# Nanobody variants against a bacterial manganese transport regulator

The target, a bacterial manganese transport regulator: MRSRNQEDYLRAIYCLYEEKKTGVKSSDISKYLEVSRASVSEMLKKLSGKQLVICEPYSLVILTKKGYDESLELTYKHRIIEVFLEDVLKCPDDTIHEEAHALEHAFSLDAVKRLEKLLKNPVICPDGKHIPKFK

The starting nanobody, numbered sequentially rather than by an antibody scheme: DVQLVESGGGLVQAGGSLRLSCAASGFTFSDYAMYWGRQAPGKGREWVSFITPNSGLTAYASSVKGRFTISRDNAKNTLYLQMNNLKPEDTALYYCAKEQLGSDGATASWGQGTQVTVSS

Folding the sequences together gives this model.
């Protein structure tokens, strides 16, 4: 069973690269997820051991192909669920991200793909970011 | 064997431009994230830029953002670095790298490098 914390880190790394377009450091992840530097260091070691990231000199975090593919899937799910929460459930804007975060672990990829079709194949999420094409 | 061969370095005046190339062989280039690094004399290696296999994400060291552009041509197995508005502090040996899986996790596999020298 894959822990929610590991998936949260992968999606965070993806989003940080997308937003910053600069190198992603462990301190960036610590700030983004609001967790201690020690917790980030421990998780990055686990992710590196699973061949999802490279943690080479300068405290930089680089996604491997495996890590990129997994972070892409997680980001796809998150953003489709955000559209569902906004357009169908009419959730308040300030709750959508947190609710989507909670739900992304409960929905299977197949369920999210069906939800995408129900939503008429949206291309942007409520934050104005592109929804990655998946498979 | 994995081989990465950098080219395009040289001597250039401050404010000038160079385009580096990295020819890749010995692996399926399109499957791997790639990056550029550099090493100035007497200093440690510095990460410069990163690009995903499908070019969906790129990232840069803050010292080069806005001046350098990473790209790749998967059909030609070639990685590029366009360097504009060069400064003397960009003087370094530039090398490309691919991710490499090891027994303790993923690491980088490095090329030999191409020298860039920026005169004031």
């Amino acid at each position: 069973m894959r822990s929610r914390n590991q998936e949260d880190y992968l999606r965070a790394i993806y989003c940080l690269y997308e937003e910053k377009k600069t190198g992603v450091k462990s301190s960036d992840i610590s700030k983004y997820l609001e967790v201690s530097r020690a917790s980030v260091s421990e998780m990055l070691k686990k992710l590196s051991g699973k061949q999802l990231v490279i943690c080479e000199p300068y405290s930089l975090v680089i996604l491997t192909k495996k890590g990129y593919d997994e972070s892409l899937e997680l980001t796809y799910k998150h953003r489709i669920i955000e559209v569902f929460l906004e357009d169908v459930l009419k959730c308040p804007d300030d709750t959508i991200h947190e609710e989507a975060h909670a739900l992304e672990h409960a929905f299977s990829l197949d369920a999210v793909k069906r939800l995408e079709k129900l939503l008429k194949n949206p291309v942007i999420c409520p934050d104005g970011k592109h929804i990655p094409k998946f498979k | 064997d994995v081989q990465l061969v950098e080219s395009g370095g040289g001597l250039v005046q401050a404010g000038g431009s160079l385009r580096l190339s990295c020819a890749a062989s010995g692996f399926t280039f399109s499957d791997y994230a790639m990056y550029w690094g550099r090493q100035a004399p007497g200093k440690g290696r510095e990460w410069v830029s990163f690009i995903t296999p499908n070019s969906g994400l790129t990232a840069y060291a803050s010292s080069v953002k806005g001046r350098f552009t990473i790209s790749r041509d998967n059909a030609k197995n070639t990685l590029y670095l366009q360097m504009n508005n060069l400064k003397p502090e960009d003087t370094a040996l530039y090398y490309c790298a691919k991710e490499q899986l090891g027994s303790d996790g993923a690491t980088a596999s490095w090329g030999q490098g191409t020298q860039v020298t920026v005169s004031s």

All structures and binding effects described here are computed predictions, not measurements.

## A59T + A106Y

Two binder alanines change, A59 in CDR2 to threonine and A106 in CDR3 to tyrosine. The starting design has no reliable pose, so their contacts are unknown. How does this variant fare against the target?

It is predicted to fare worse, and the start remains the working design. The variant cannot be placed reliably either, so no contacts explain the drop.

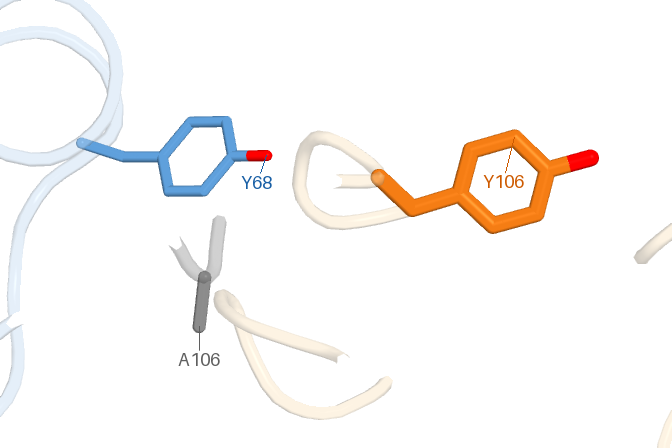
A106Y near target Y68, binders superimposed, with the old side chain gray, the new one orange and target residues blue. Only one of the repeated predictions is pictured each time, with dashes for its possible hydrogen bonds; a bond that most other predictions lack is treated as absent in the text.

## N54M

Methionine replaces the binder's polar N54 in CDR2, whose partners are likewise unknown. Is that a help, a hindrance or neither for binding?

Neither, according to the prediction, and the mutation is not kept. The pose remains uncertain.

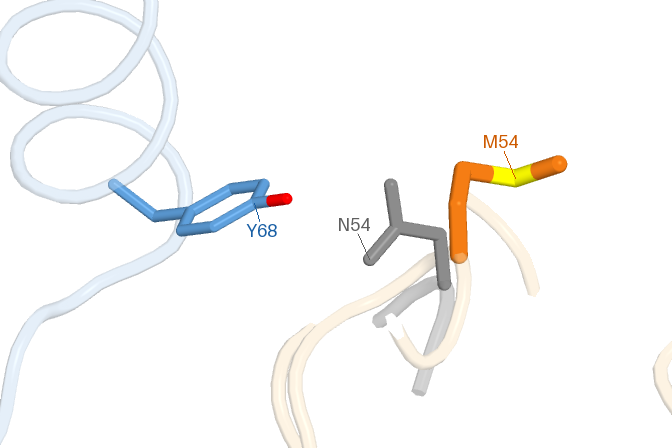
N54M beside target Y68.

## L101D

The binder's L101 in CDR3, also without assignable contacts, becomes a charged aspartate. Does this tighten or loosen the modelled complex?

It loosens it, so L101 stays. Losing a nonpolar side chain may be the cost, but there is no trustworthy pose to check that against.

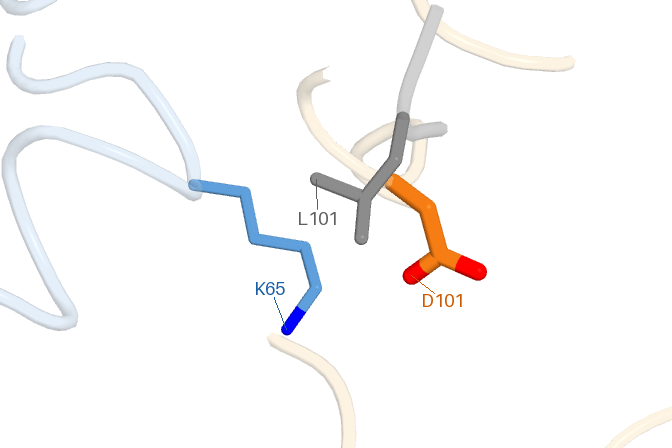
L101D near target K65, binders superimposed.

## A33I

In CDR1, the binder's A33, with no known partners, grows into isoleucine. Should A33I be avoided?

No, it boosts predicted binding and enters the working design. The binder now takes a definite pose, with I33 against target T64, K65 and Y68. The larger side chain probably reaches nonpolar surface on the tyrosine ring and lysine stem that a methyl group cannot cover.

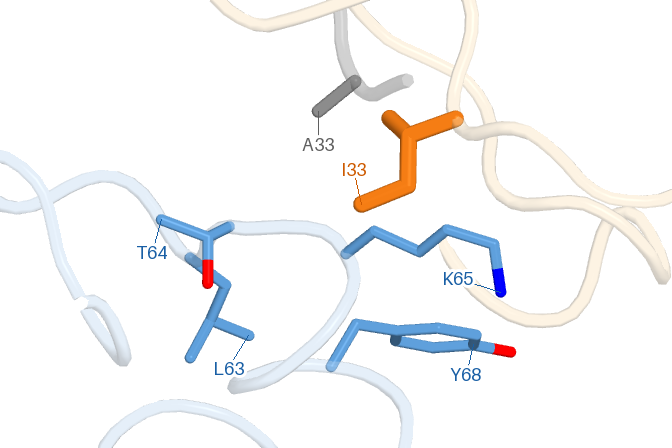
A33I among target L63, T64, K65 and Y68.

## L57T

The binder's L57 in CDR2 rests against Y14, Y17, E18 and Y68, all in target helices. What is the binding verdict on threonine here?

Strongly unfavorable: predicted binding is far weaker, and L57 stays. The variant has no dependable pose. A short, polar side chain is probably a poor substitute for leucine among three tyrosine rings.

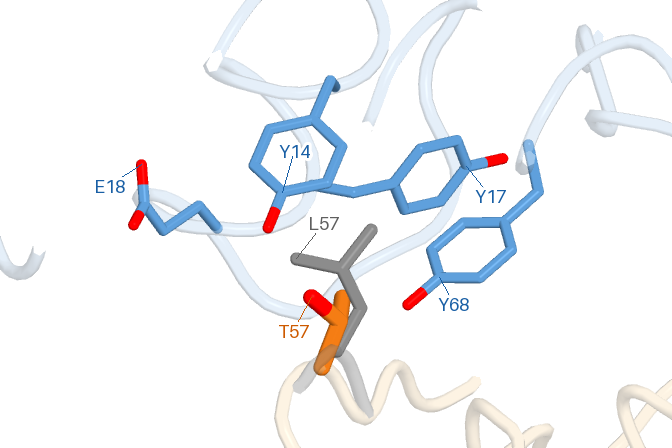
L57T with target Y14, Y17, E18 and Y68, binders superimposed.

## D104L

The binder's D104 in CDR3 makes no lasting contact with the target. Does changing it to leucine weaken or strengthen the grip?

It greatly weakens the predicted grip and is discarded. The pose becomes uncertain, which direct contacts do not explain. Aspartate may support the loop's shape or suit a position facing water.

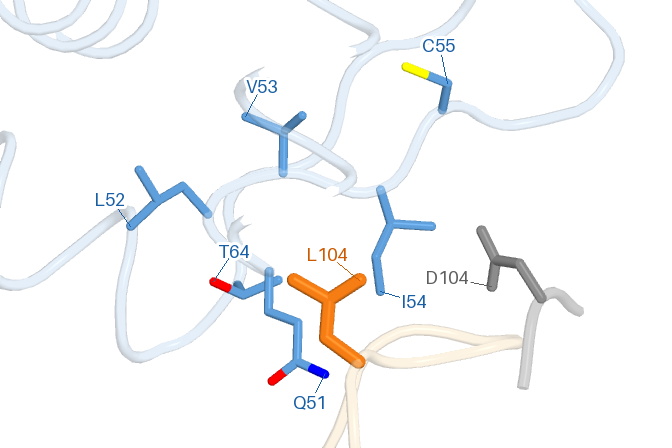
D104L near target Q51, I54 and T64, binders superimposed.

## Q100E

The binder's Q100 in CDR3 lies against target I54 and hydrogen-bonds to target E56. How does a glutamate variant compare with the working design?

It fares about equally in the prediction, so Q100 stays. E100 has no consistent target partner, while binder N54 gains a hydrogen bond to target Y68. Either these changes offset each other or the glutamine's contacts contribute little.

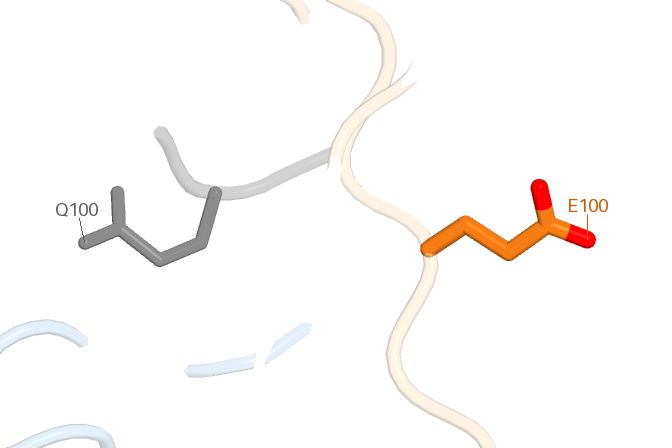
Q100E, binders superimposed, with no target residue close enough to draw.

## A108L

The binder's A108 in CDR3 has no regular contact with the target. Is leucine here a help, a hindrance or neither?

A large help to predicted binding, and A108L joins A33I in the working design. L108 reaches I54 on a target strand. Elsewhere, binder N54 hydrogen-bonds to target Y68, and target Q51 gains packing from binder L101 and a hydrogen bond from the binder's G102 backbone. The new hydrophobic contact plausibly helps seat the whole CDR3 loop.

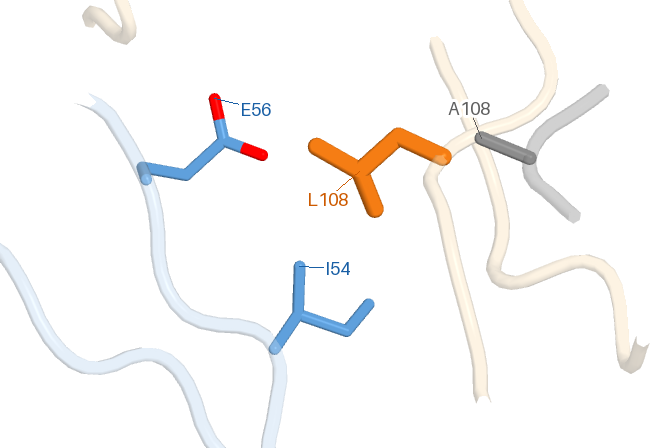
A108L near target I54 and E56, binders superimposed.

## L57S + A106V

Serine replaces binder L57, which touches target Y14, Y17, E18 and Y68, and valine replaces binder A106, which touches target I54. Does the pair tighten or loosen the modelled complex?

It loosens it severely, and neither mutation is kept. No reliable pose emerges. The result with L57T makes the serine a likely cause, but crowding by valine cannot be excluded.

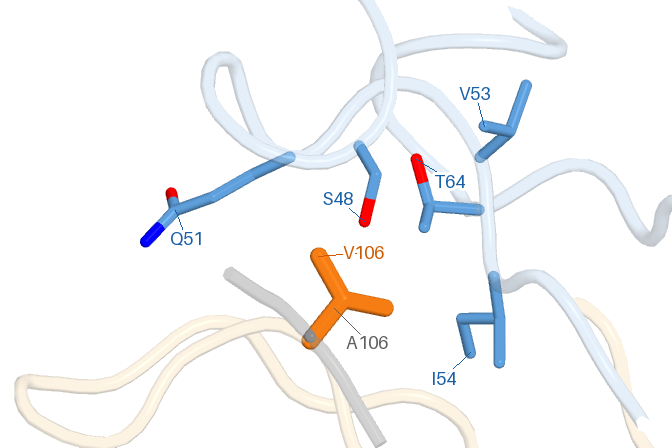
A106V near target Q51, I54 and T64, binders superimposed.

## T58W

The binder's T58 in CDR2 only grazes target Y17 and K21. Should tryptophan here be avoided?

Not necessarily: it is predicted to be neutral, though it is not carried forward. W58 lies against target K21. Covering a flexible loop lysine may bring too little benefit to matter.

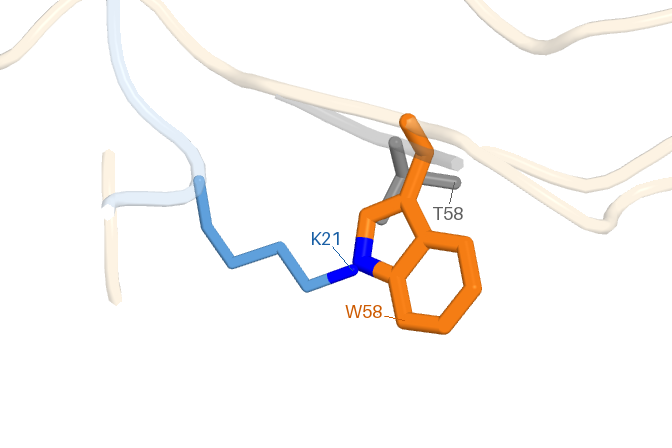
T58W beside target K21.

## E99Y

The binder's E99 in CDR3 sits against target T64 and K65 and hydrogen-bonds to that lysine's backbone. What is the verdict on tyrosine in its place?

Very unfavorable: computed binding is much weaker, so E99 stays. The binder can no longer be placed with confidence. A carboxylate is a good acceptor for a backbone NH, and the bulky, rigid tyrosine probably cannot reproduce that geometry.

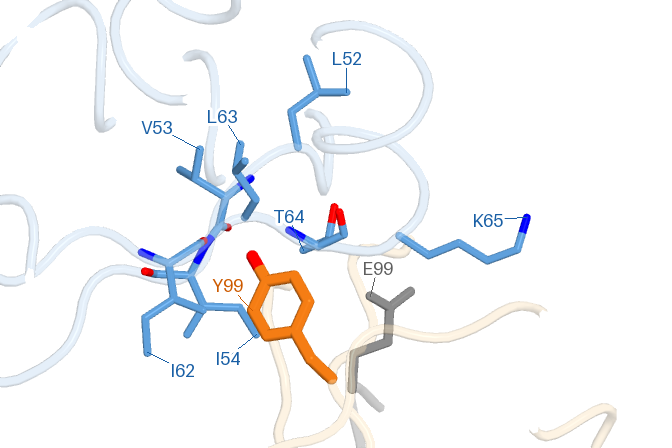
E99Y near target I54, L63, T64 and K65, binders superimposed.

## A59L

The binder's A59 nestles against target Y17, K21 and T22. Does enlarging it to leucine weaken or strengthen the grip?

It weakens the modelled grip, and A59 stays. L59 keeps target Y17 and K21 but loses T22. Binder F50 gains contact with target I62, while binder P53 and N54 lose their hold on target Y68, and binder L57 leaves target Y14. The extra bulk appears to shift CDR2 off its seat.

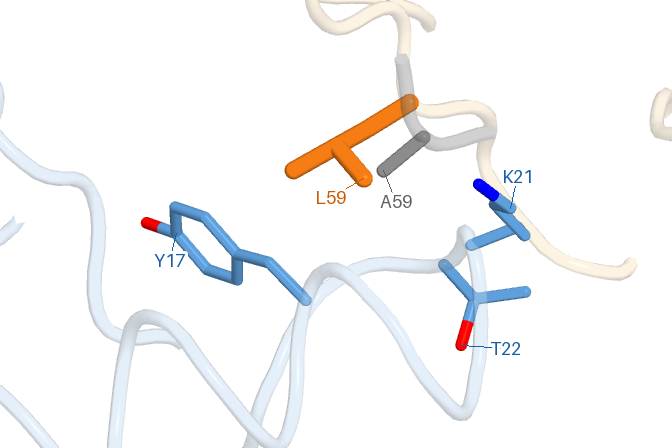
A59L with target Y17, K21 and T22.

## L108I

The binder's L108, which leans on target I54, becomes its isomer isoleucine. How does this variant fare?

Worse, by prediction, so leucine is retained. I108 still touches target I54, and the contacts alone do not explain the difference. Branching closer to the backbone may give a poorer fit.

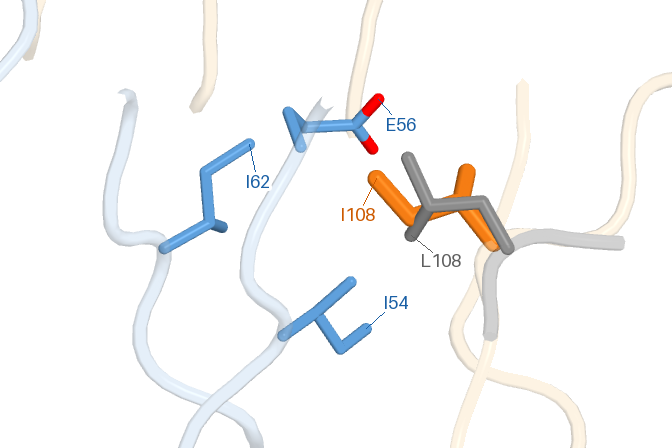
L108I near target I54, E56 and I62.

## I33F + T58W

Phenylalanine replaces binder I33, which now touches target L63, T64 and Y68. Tryptophan replaces binder T58, which brushes target Y17 and K21. Is the pair a help, a hindrance or neither?

A hindrance to predicted binding, and both are dropped. F33 meets target T64, K65 and Y68, and W58 meets target K21, but binder P53 and N54 lose their contacts with target Y68. Since T58W alone is neutral, I33F is the likelier cause, perhaps because its ring crowds the space around that tyrosine.

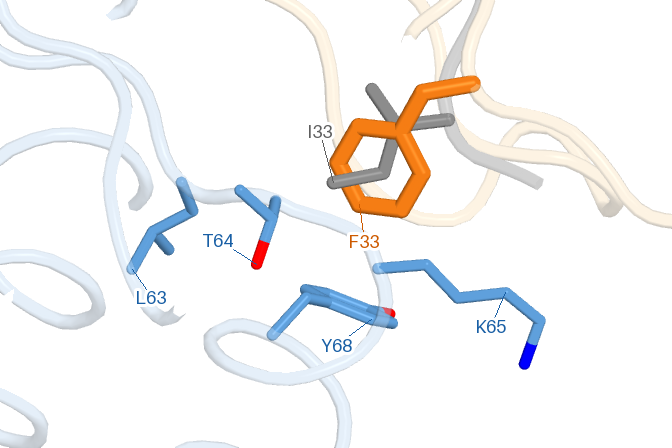
I33F among target L63, T64, K65 and Y68.

## A59G + D104P

Binder A59, against target Y17, K21 and T22, becomes glycine. Binder D104, without a stable partner, becomes proline. Does the modelled complex tighten or loosen?

It loosens greatly, and the working design is unchanged. G59 only skims target K21 and T22, and P104 scarcely reaches target S48 and G49. Glycine removes a packing methyl group and proline may distort CDR3, but their effects cannot be separated here.

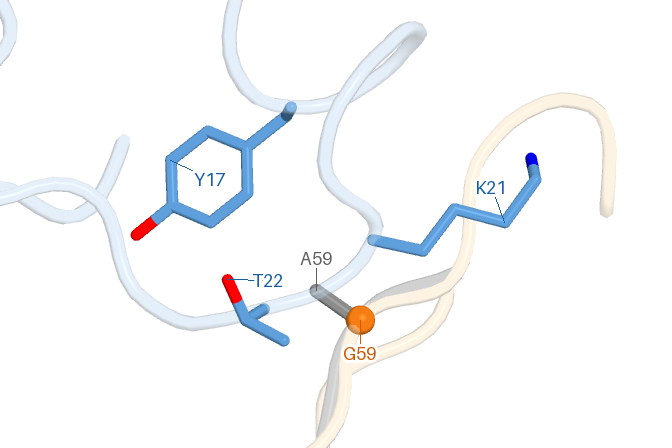
A59G with target Y17, K21 and T22.

## L57I

Isoleucine replaces binder L57 against target Y14, Y17, E18 and Y68. Should this mutation be avoided?

Yes, predicted binding drops, and L57 stays. I57 holds the first three partners but loses target Y68. The penalty is smaller than with threonine, suggesting that nonpolar bulk does much of the work and leucine's shape completes the fit.

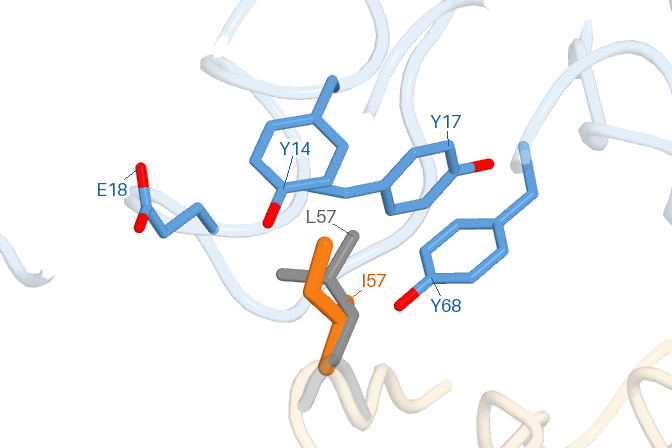
L57I with target Y14, Y17, E18 and Y68.

## Y32S + I33L

In CDR1, binder Y32, with no persistent target contact, becomes serine. Binder I33, against target L63, T64 and Y68, becomes leucine. What is the binding verdict?

Favorable: predicted binding is stronger, and both mutations enter the working design. S32 also lacks a regular partner, while L33 touches target T64, K65 and Y68. Leucine may fit better, or serine may let the loop settle differently. Neither is tried alone, so the gain belongs to the pair.

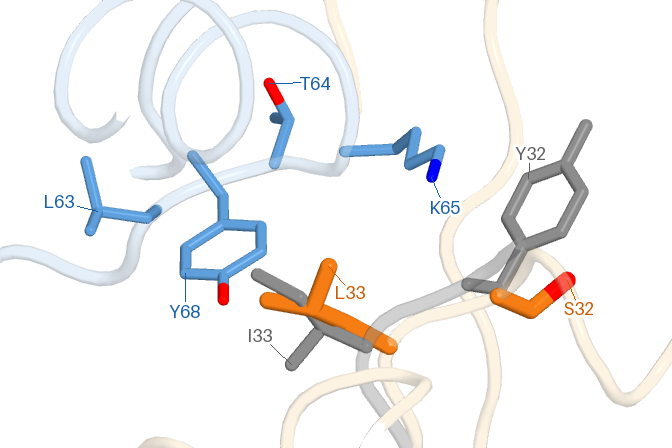
Y32S + I33L with target L63, T64, K65 and Y68.

## What does this target want from a binder?

The best design overall carries Y32S + A33L + A108L relative to the start. It is predicted to bind far better, with a confidently modelled interface.

Its sequence: DVQLVESGGGLVQAGGSLRLSCAASGFTFSDSLMYWGRQAPGKGREWVSFITPNSGLTAYASSVKGRFTISRDNAKNTLYLQMNNLKPEDTALYYCAKEQLGSDGATLSWGQGTQVTVSS

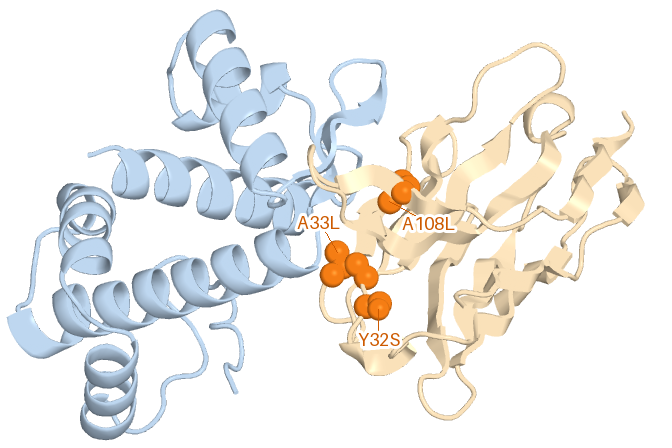
The final complex, with the target pale blue, the binder pale orange and side chains that differ from the start as orange spheres.

The predictions favor medium-sized aliphatic side chains at three binder positions: L33 against target T64, K65 and Y68, L57 against target Y14, E18 and Y68, and L108 against target I54. Shape matters, since leucine outranks isoleucine at 57 and 108, and also at 33 when accompanied by Y32S.

They also favor a small alanine at binder position 59, beside target Y17, K21 and T22, and glutamate at 99 to hydrogen-bond with the backbone of target K65. Several unvaried residues add to the modelled interface: binder W47 covers target G23, L60 and I62, while binder Y35, Y60 and K65 hydrogen-bond to the target's backbone.

The predictions disfavor small polar residues at binder position 57, leucine at 59, tyrosine at 99, aspartate at 101 and probably phenylalanine at 33. T58W and Q100E make little difference. D104 appears best left alone despite having no steady partner, since both variants that replace it fare far worse.